The target was the molybdopterin synthase sulfur carrier subunit of a Thermoproteota archaeon.

Target sequence: MPLVKVKLYMSFREIAGSEEISLYLPDGATVADMLEEISKELPELGRRIEKEDYILMKGGRWPKPHEKLSEGDEFALFPPVGGGSPEVL

Starting minibinder sequence: SRRALIREALRKLRAFLAANEKSPDFSERAEAFMDRNLDAIADLIRFVALQGPPEFRGFSRAGGDDEDQERRQRDFLAMLERGVDELDRRL

The predicted pose of the binder on its target:
Amino acid sequence: MPLVKVKLYMSFREIAGSEEISLYLPDGATVADMLEEISKELPELGRRIEKEDYILMKGGRWPKPHEKLSEGDEFALFPPVGGGSPEVL
Amino acid sequence: SRRALIREALRKLRAFLAANEKSPDFSERAEAFMDRNLDAIADLIRFVALQGPPEFRGFSRAGGDDEDQERRQRDFLAMLERGVDELDRRL
């Protein structure tokens, strides 16, 4: 069972009560499975994930949903930037 | 201060883009840059925050199935650079 870490940023830290979470996932689990597990453990964050209200990165790239997890993988999860609302610019 | 941290992160981003814009291994270098500077990237995101340009919508989920990573990296970093620069000038 690979152990993966997800660093949380901004309001996601407040939702989780932590700057990161650790997840054990079955062998052969994917990034999509990881996101589903996060959603089960943290339903408020799960609602953001369901609405595509997040940015997920792995080491400076955007992992594919079907990408398999490996032991020690580290991800970063951020709240999204807005989608066409008033510009702060 | 917060603005000093943002300006430093912007300088790092600009230096990276200037040095690597035409590099044949831009994607590998961009990945390493963002990995080494993830907290600075997060600070830039926070500064442009939830009200950022609509172009960020394509970065809302685990990798787009059809999207080229290099193109996504270039668009993302360019958008951060422009968005932060515009907001910084207003402050």

All structures and binding effects here were computed from modelled interfaces, not measured.

The first trial changed binder methionine 34 to valine, glutamine 51 to leucine and arginine 90 to tyrosine. This variant was a weaker predicted binder than the starting design, which remained the baseline. No reliable pose emerged. Met34, in the second helix, had rested against target Met57, Gly60 and Trp62, which a short, branched valine might not reach. The other two positions had made little or no contact.

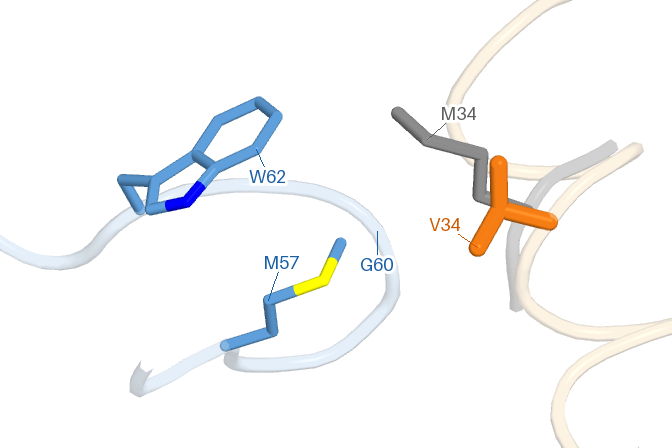
Methionine 34 to valine on the earlier pose near target Met57, Gly60 and Trp62, with the old side chain gray, the new one orange and target residues blue. The close-ups each come from a single predicted structure, whose polar contacts are dashed; the text follows the consensus of the predictions, so the two can differ.

With leucine 50 to isoleucine and arginine 57 to serine, the binder was predicted to hold the target about as tightly as the baseline, which was kept. Ile50 only grazed target Gly82, and loop position 57 exchanged glancing contact with target Gly83 and Gly84 for equally light contact with Pro80. Both positions appeared peripheral in this pose.

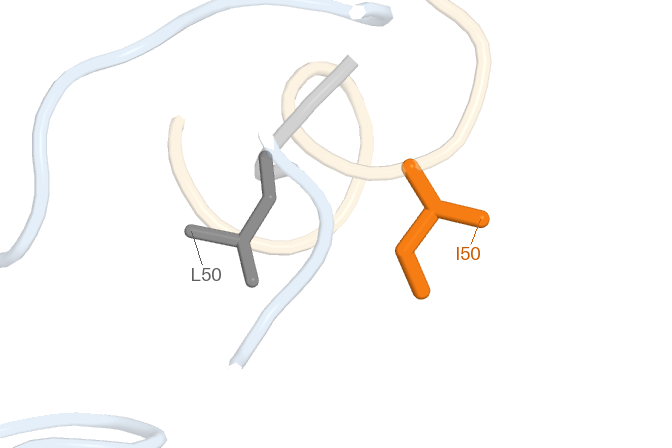
Leucine 50 to isoleucine, with the old binder laid onto the new pose.

The variant with aspartate 39 to glutamate, isoleucine 45 to methionine and phenylalanine 59 to valine showed improved predicted binding and became the baseline. The pose shifted. Met45 kept target Phe78 and Val81 but left Met10, Val59 moved from target Trp62 to Pro65, and Glu39 lacked the aspartate's hydrogen bond to target Tyr9. Flexible methionine may have suited the hydrophobic patch, but several other contacts were lost, so the gain had no clear explanation.

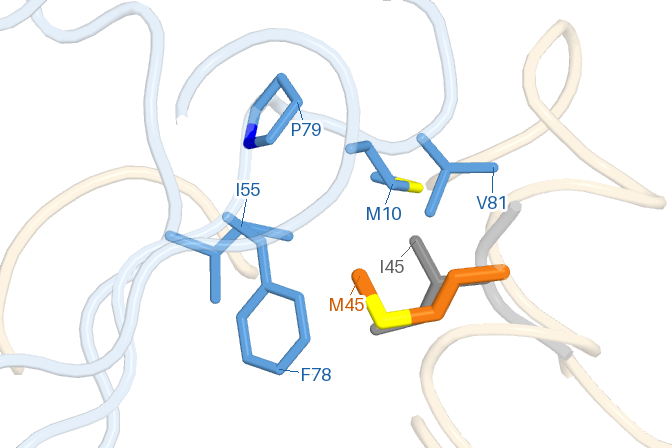
Isoleucine 45 to methionine, with target Met10, Phe78 and Val81.

Carrying isoleucine 6 to leucine, leucine 50 to valine and phenylalanine 76 to isoleucine, the binder was severely impaired in predicted binding, and the edits were dropped. It had no dependable pose. Phe76, in the third helix, had lain against target Trp62, while the other two residues had made marginal contact at most. Losing that aromatic pairing was the likeliest cause, though it was not isolated.

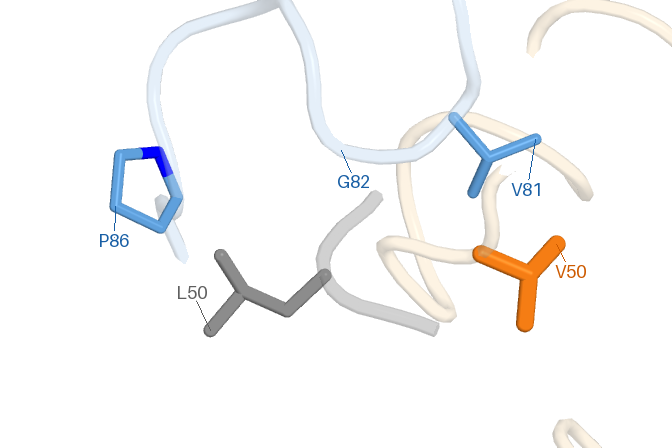
Leucine 50 to valine on the earlier pose, with target Val81, Gly82 and Pro86.

Changing aspartate 35 to glutamate and phenylalanine 56 to leucine gave an equally effective binder in the prediction, leaving the baseline in place. Glu35 still sat against target Gly59. Leu56 gave up the ring's contact with target Trp62 and just brushed Val81, while binder Arg46 came near the like-charged target Arg13. Neither difference carried an evident net cost.

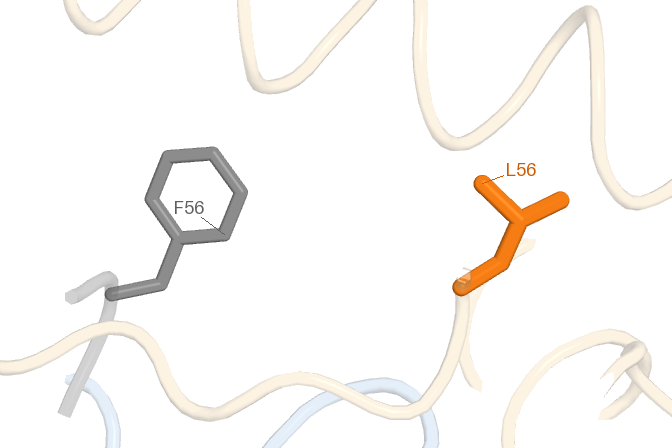
Phenylalanine 56 to leucine, with the old binder laid onto the new pose.

With methionine 34 to glutamine and glycine 58 to isoleucine, the binder was expected to bind more loosely, and the baseline stood. No trustworthy pose was found. Glutamine put a polar amide where methionine had met target Met57 and Gly60. Gly58 had formed a backbone hydrogen bond with target Tyr54, and a branched side chain may have restricted the loop shape this required.

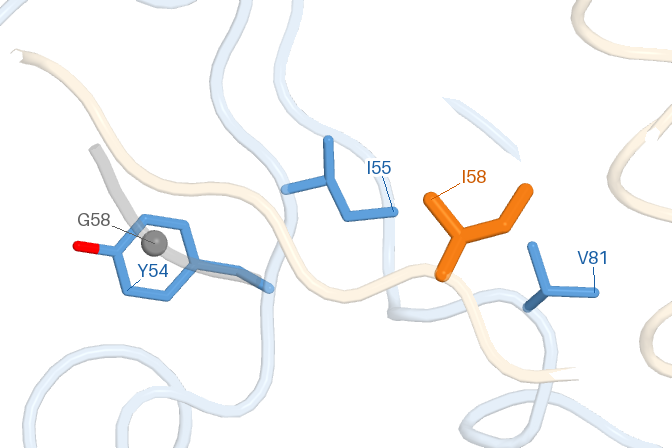
Glycine 58 to isoleucine on the earlier pose, with target Tyr54, Ile55 and Val81.

The aspartate 35 to tyrosine, alanine 49 to isoleucine variant showed essentially unchanged predicted binding and was not adopted. Tyr35 met target Gly59 just as aspartate and glutamate had, suggesting a tolerant position. Ala49 had nestled against target Val81, whereas the larger Ile49 only skimmed Pro80 and Val81.

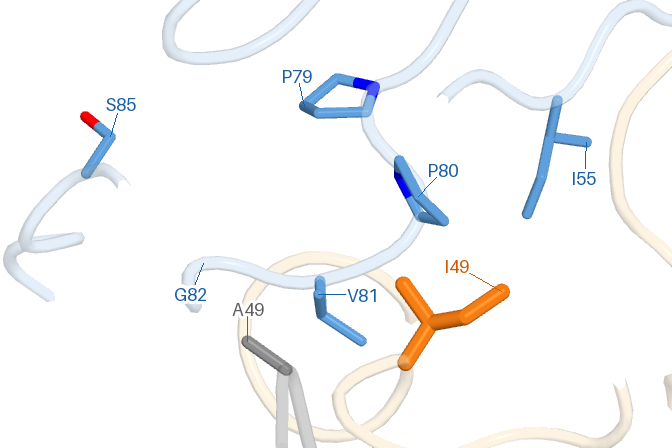
Alanine 49 to isoleucine, with target Pro80, Val81 and Gly82.

Carrying glutamate 31 to leucine, serine 60 to threonine and arginine 72 to glutamate, the binder was greatly impaired in computed binding and was set aside. Its pose was uncertain. All three original residues had been at the interface: Glu31 against target Gly60 and Arg61, Arg72 against Trp62, and Ser60 against Trp62 and Lys64, with a backbone hydrogen bond to Pro63. Glutamate would replace arginine's favorable positive charge beside an aromatic ring, but any of the edits could have mattered.

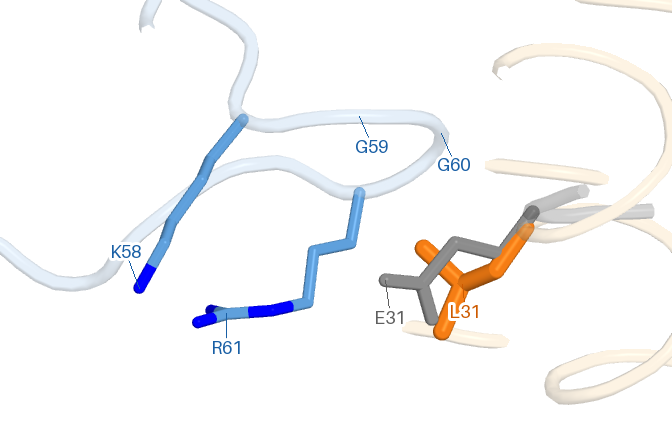
Glutamate 31 to leucine, with target Gly59, Gly60 and Arg61.

Serine 60 to alanine with glutamine 73 to glutamate produced a much weaker predicted binder, and neither edit was kept. Again the model settled on no reliable pose. Gln73 had hydrogen-bonded to the backbone of target Gly60, and glutamate cannot donate such a bond as an amide can. Alanine also removed the hydroxyl from a loop residue lying against target Trp62 and Lys64.

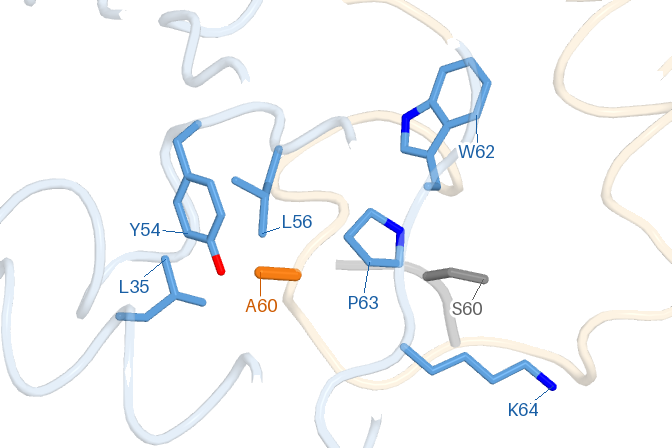
Serine 60 to alanine on the earlier pose, with target Trp62, Pro63 and Lys64.

With glutamate 39 to tyrosine, arginine 57 to glutamine and glutamine 69 to methionine, the binder was predicted to bind far more loosely, so the baseline held. The complex could not be placed with confidence. Glu39 had grazed target Tyr9, and Arg57 had leaned on Pro80. Gln69 had hydrogen-bonded to the backbone of target Trp62, and methionine's inability to do the same was a plausible cause.

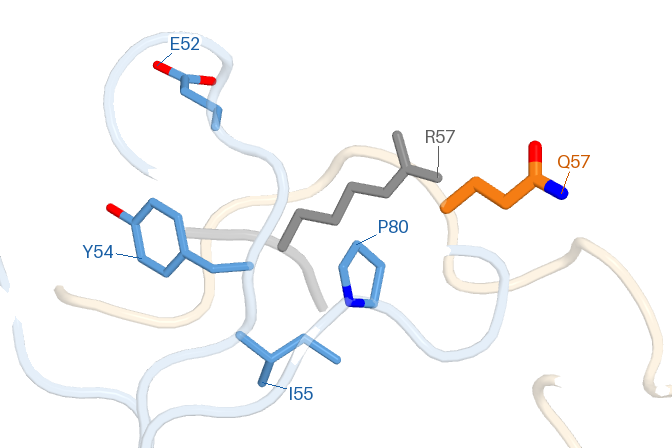
Arginine 57 to glutamine on the earlier pose, with target Tyr54, Ile55 and Pro80.

The arginine 2 to histidine, glutamine 69 to lysine variant showed reduced predicted binding and was discarded. Position 2 had hardly met the target. Lys69 lost both the hydrogen bond and the packing with target Trp62, and only brushed the similarly charged Arg61. Binder Arg72 also left Trp62, and Met34 left target Met57. Together with the preceding trial, this suggested that glutamine helped anchor the third helix.

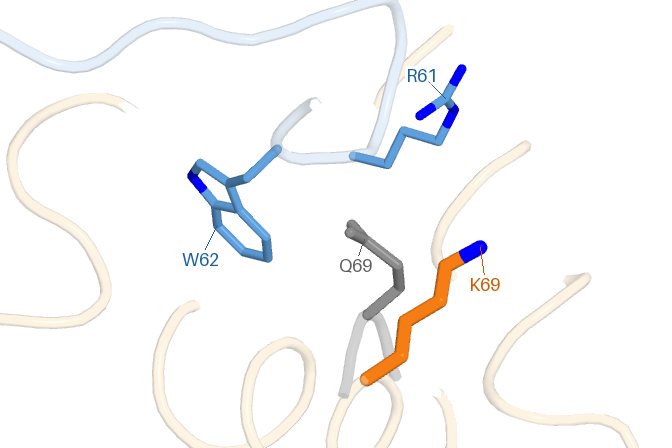
Glutamine 69 to lysine, with target Arg61 and Trp62.

Carrying arginine 57 to tryptophan and valine 59 to asparagine, the binder was about unchanged in predicted binding, and the baseline stayed. Trp57 spread over target Val81, Gly82 and Gly84 instead of Pro80, while Asn59 gave up target Pro65 for faint contact with Pro80 and Val81. The ring's added surface may have offset the lost valine packing.

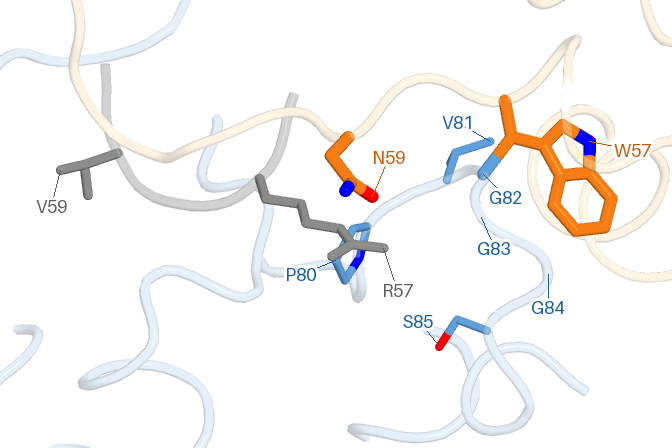
Arginine 57 to tryptophan and valine 59 to asparagine, with the old binder laid onto the new pose near target Pro80, Val81, Gly82 and Gly84.

Glutamate 55 to glycine with serine 60 to glutamine made a stronger predicted binder, which became the baseline. Glu55 had lacked a steady partner, but Gly55 formed a backbone hydrogen bond with target Val81, perhaps because glycine let the loop bend closer. Binder Ala49 and Leu50 also gained target Val88. Gln60 lost the bond to target Pro63 and touched that stretch only lightly, so the contacts pointed more toward the glycine.

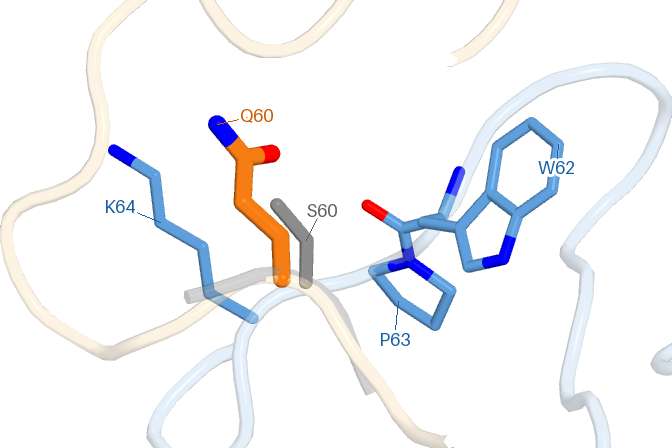
Serine 60 to glutamine, with target Trp62, Pro63 and Lys64.

With glutamate 31 to alanine and arginine 46 to glutamate, the binder was predicted to bind more tightly, and both edits were carried forward. Arg46 had sat near the positive target Arg13, and Glu46 removed that likely repulsion while settling against Met10. Ala31 stayed against target Gly60 and Arg61 without the glutamate's salt bridge to Arg61, which therefore seemed dispensable in this combination.

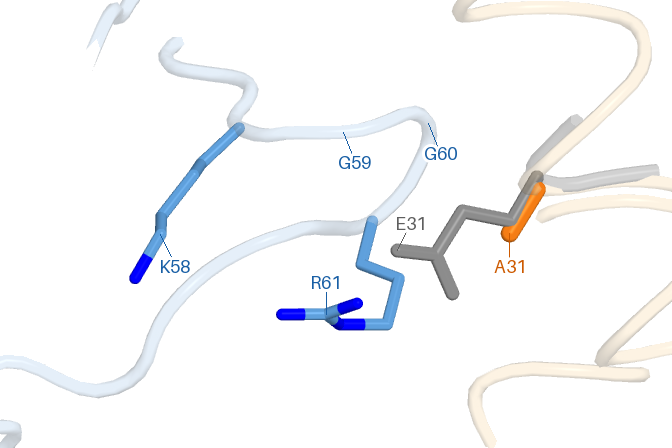
Glutamate 31 to alanine, with target Gly59, Gly60 and Arg61.

The alanine 31 to proline, alanine 42 to lysine variant showed sharply reduced predicted binding and was dropped. Pro31 kept target Arg61 but lost Gly60, and proline may have distorted the helix. Lys42 hydrogen-bonded to target Tyr9 and reached Phe78, yet neighboring Glu39 lost its own bond to Tyr9, and binder Asp35 and Leu38 lost target Gly59 and Ala76. The longer side chain may have pried the helix away.

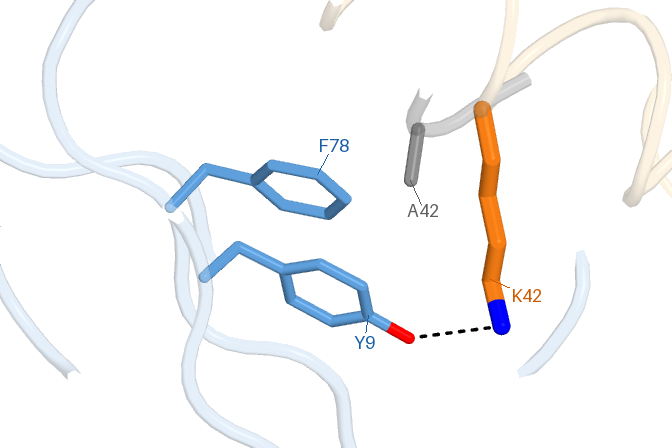
Alanine 42 to lysine, with target Tyr9 and Phe78.

Carrying alanine 31 to glutamine and phenylalanine 56 to tryptophan, the binder was impaired in modelled binding, and the baseline remained. Gln31 kept alanine's partners. Trp56 left target Trp62 for packing and a backbone hydrogen bond with Val81, but the pose moved, separating binder Leu38 from target Ala76 and binder Met79 from Val81. The added bulk may have cost more than it gained.

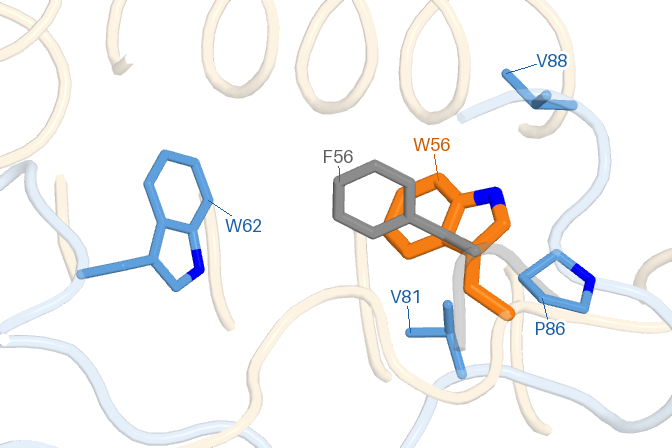
Phenylalanine 56 to tryptophan, with target Trp62, Val81 and Pro86.

Leucine 10 to lysine, alanine 31 to glutamine and glutamine 60 to alanine together gave a far weaker predicted binder, which was not kept. Gln31 again met target Gly60 and Arg61, and Ala60 lay against Trp62. The pose shifted, adding backbone bonds from the loop but breaking the bond from binder Gln73 to target Gly60. Position 10 had no steady target contact, although a charge there might have unsettled the binder's own fold.

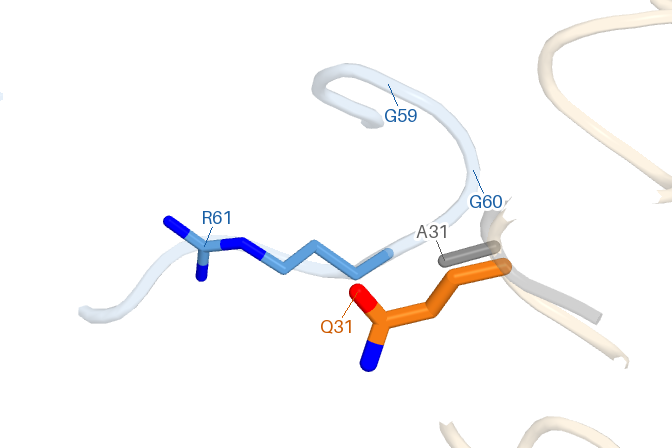
Alanine 31 to glutamine, with target Gly59, Gly60 and Arg61.

With valine 48 to arginine and proline 53 to leucine, the binder was predicted to bind more tightly and became the baseline. Position 48 had no steady target contact in either form, and Leu53 lost proline's backbone hydrogen bond with target Gly83, so local contacts did not explain the gain. The pose shifted, bringing binder Met34 back onto target Met57, and Leu38 and Glu39 against target Tyr9. The effect was probably indirect.

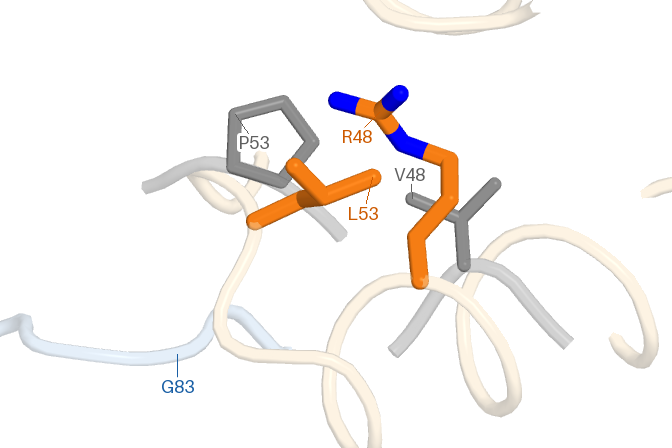
Proline 53 to leucine and valine 48 to arginine, with target Gly83.

The leucine 38 to isoleucine, glutamine 60 to glutamate variant showed reduced predicted binding and was not adopted. Ile38 kept target Tyr9 and added Ala76 and Phe78. Gln60 had by now lain along target Tyr54, Ile55 and Leu56, hydrogen-bonding to the Leu56 backbone. Glu60 lost these contacts and sat near the negative target Glu52, from which binder Arg61 withdrew. Repulsion and the missing amide probably outweighed the new packing.

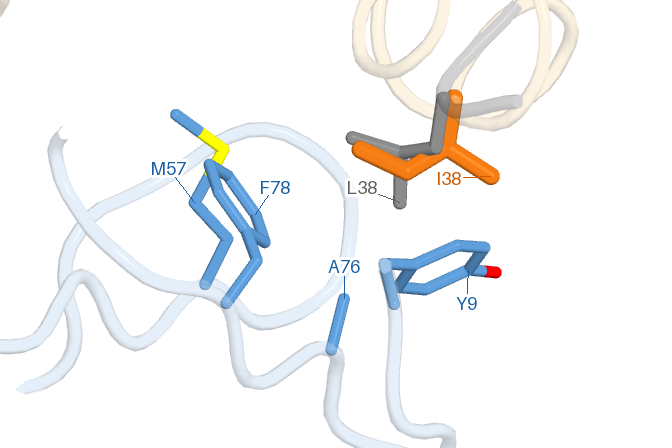
Leucine 38 to isoleucine, with target Tyr9, Ala76 and Phe78.

The best design came from the eighteenth trial and was predicted to bind far better than the start, with a confidently modelled interface. It carried Ala31, Glu39, Met45, Glu46, Arg48, Leu53, Gly55, Val59 and Gln60.

Final sequence: SRRALIREALRKLRAFLAANEKSPDFSERAAAFMDRNLEAIADLMEFRALQGLPGFRGVQRAGGDDEDQERRQRDFLAMLERGVDELDRRL

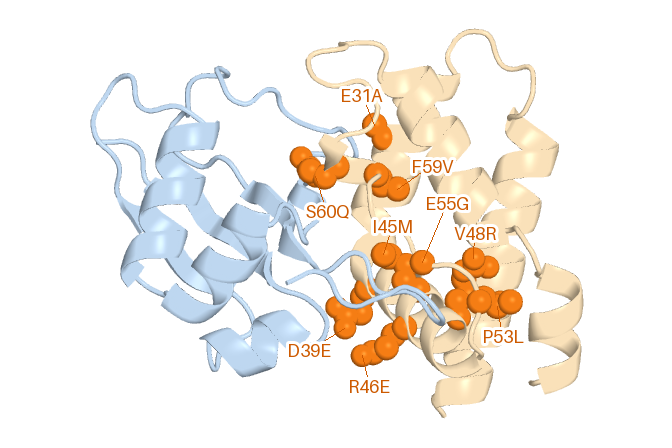
The final complex, with the target pale blue, the binder pale orange and side chains that differ from the start as orange spheres.

Because edits were always combined, preferences at single positions remained inferences. The predictions favored a second helix with hydrophobic side chains: Met34 on target Met57 and Trp62, Leu38 on Tyr9, and Met45 on Met10, Phe78, Pro80 and Val81. Small alanines suited binder positions 31 and 42. Acids suited the region near target Arg13, where binder Glu39 formed a salt bridge and Glu46 replaced a like charge.

Around target Trp62, the predictions favored binder Phe76 and Arg72 for packing, with Gln69 and Gln73 bonding to the target backbone. In the binder's loop, they favored glycine at 55 and 58, the Phe56 backbone against target Pro80 and Val81, and a neutral amide at 60. Binder Arg61 and Glu67 paired with target Glu52 and Lys64.

They disfavored variants that removed the anchoring amides, shortened Met34 or made it polar, put proline or bulk at the small helix positions, or placed an acid beside target Glu52. Added contacts often brought no predicted benefit when others were lost elsewhere.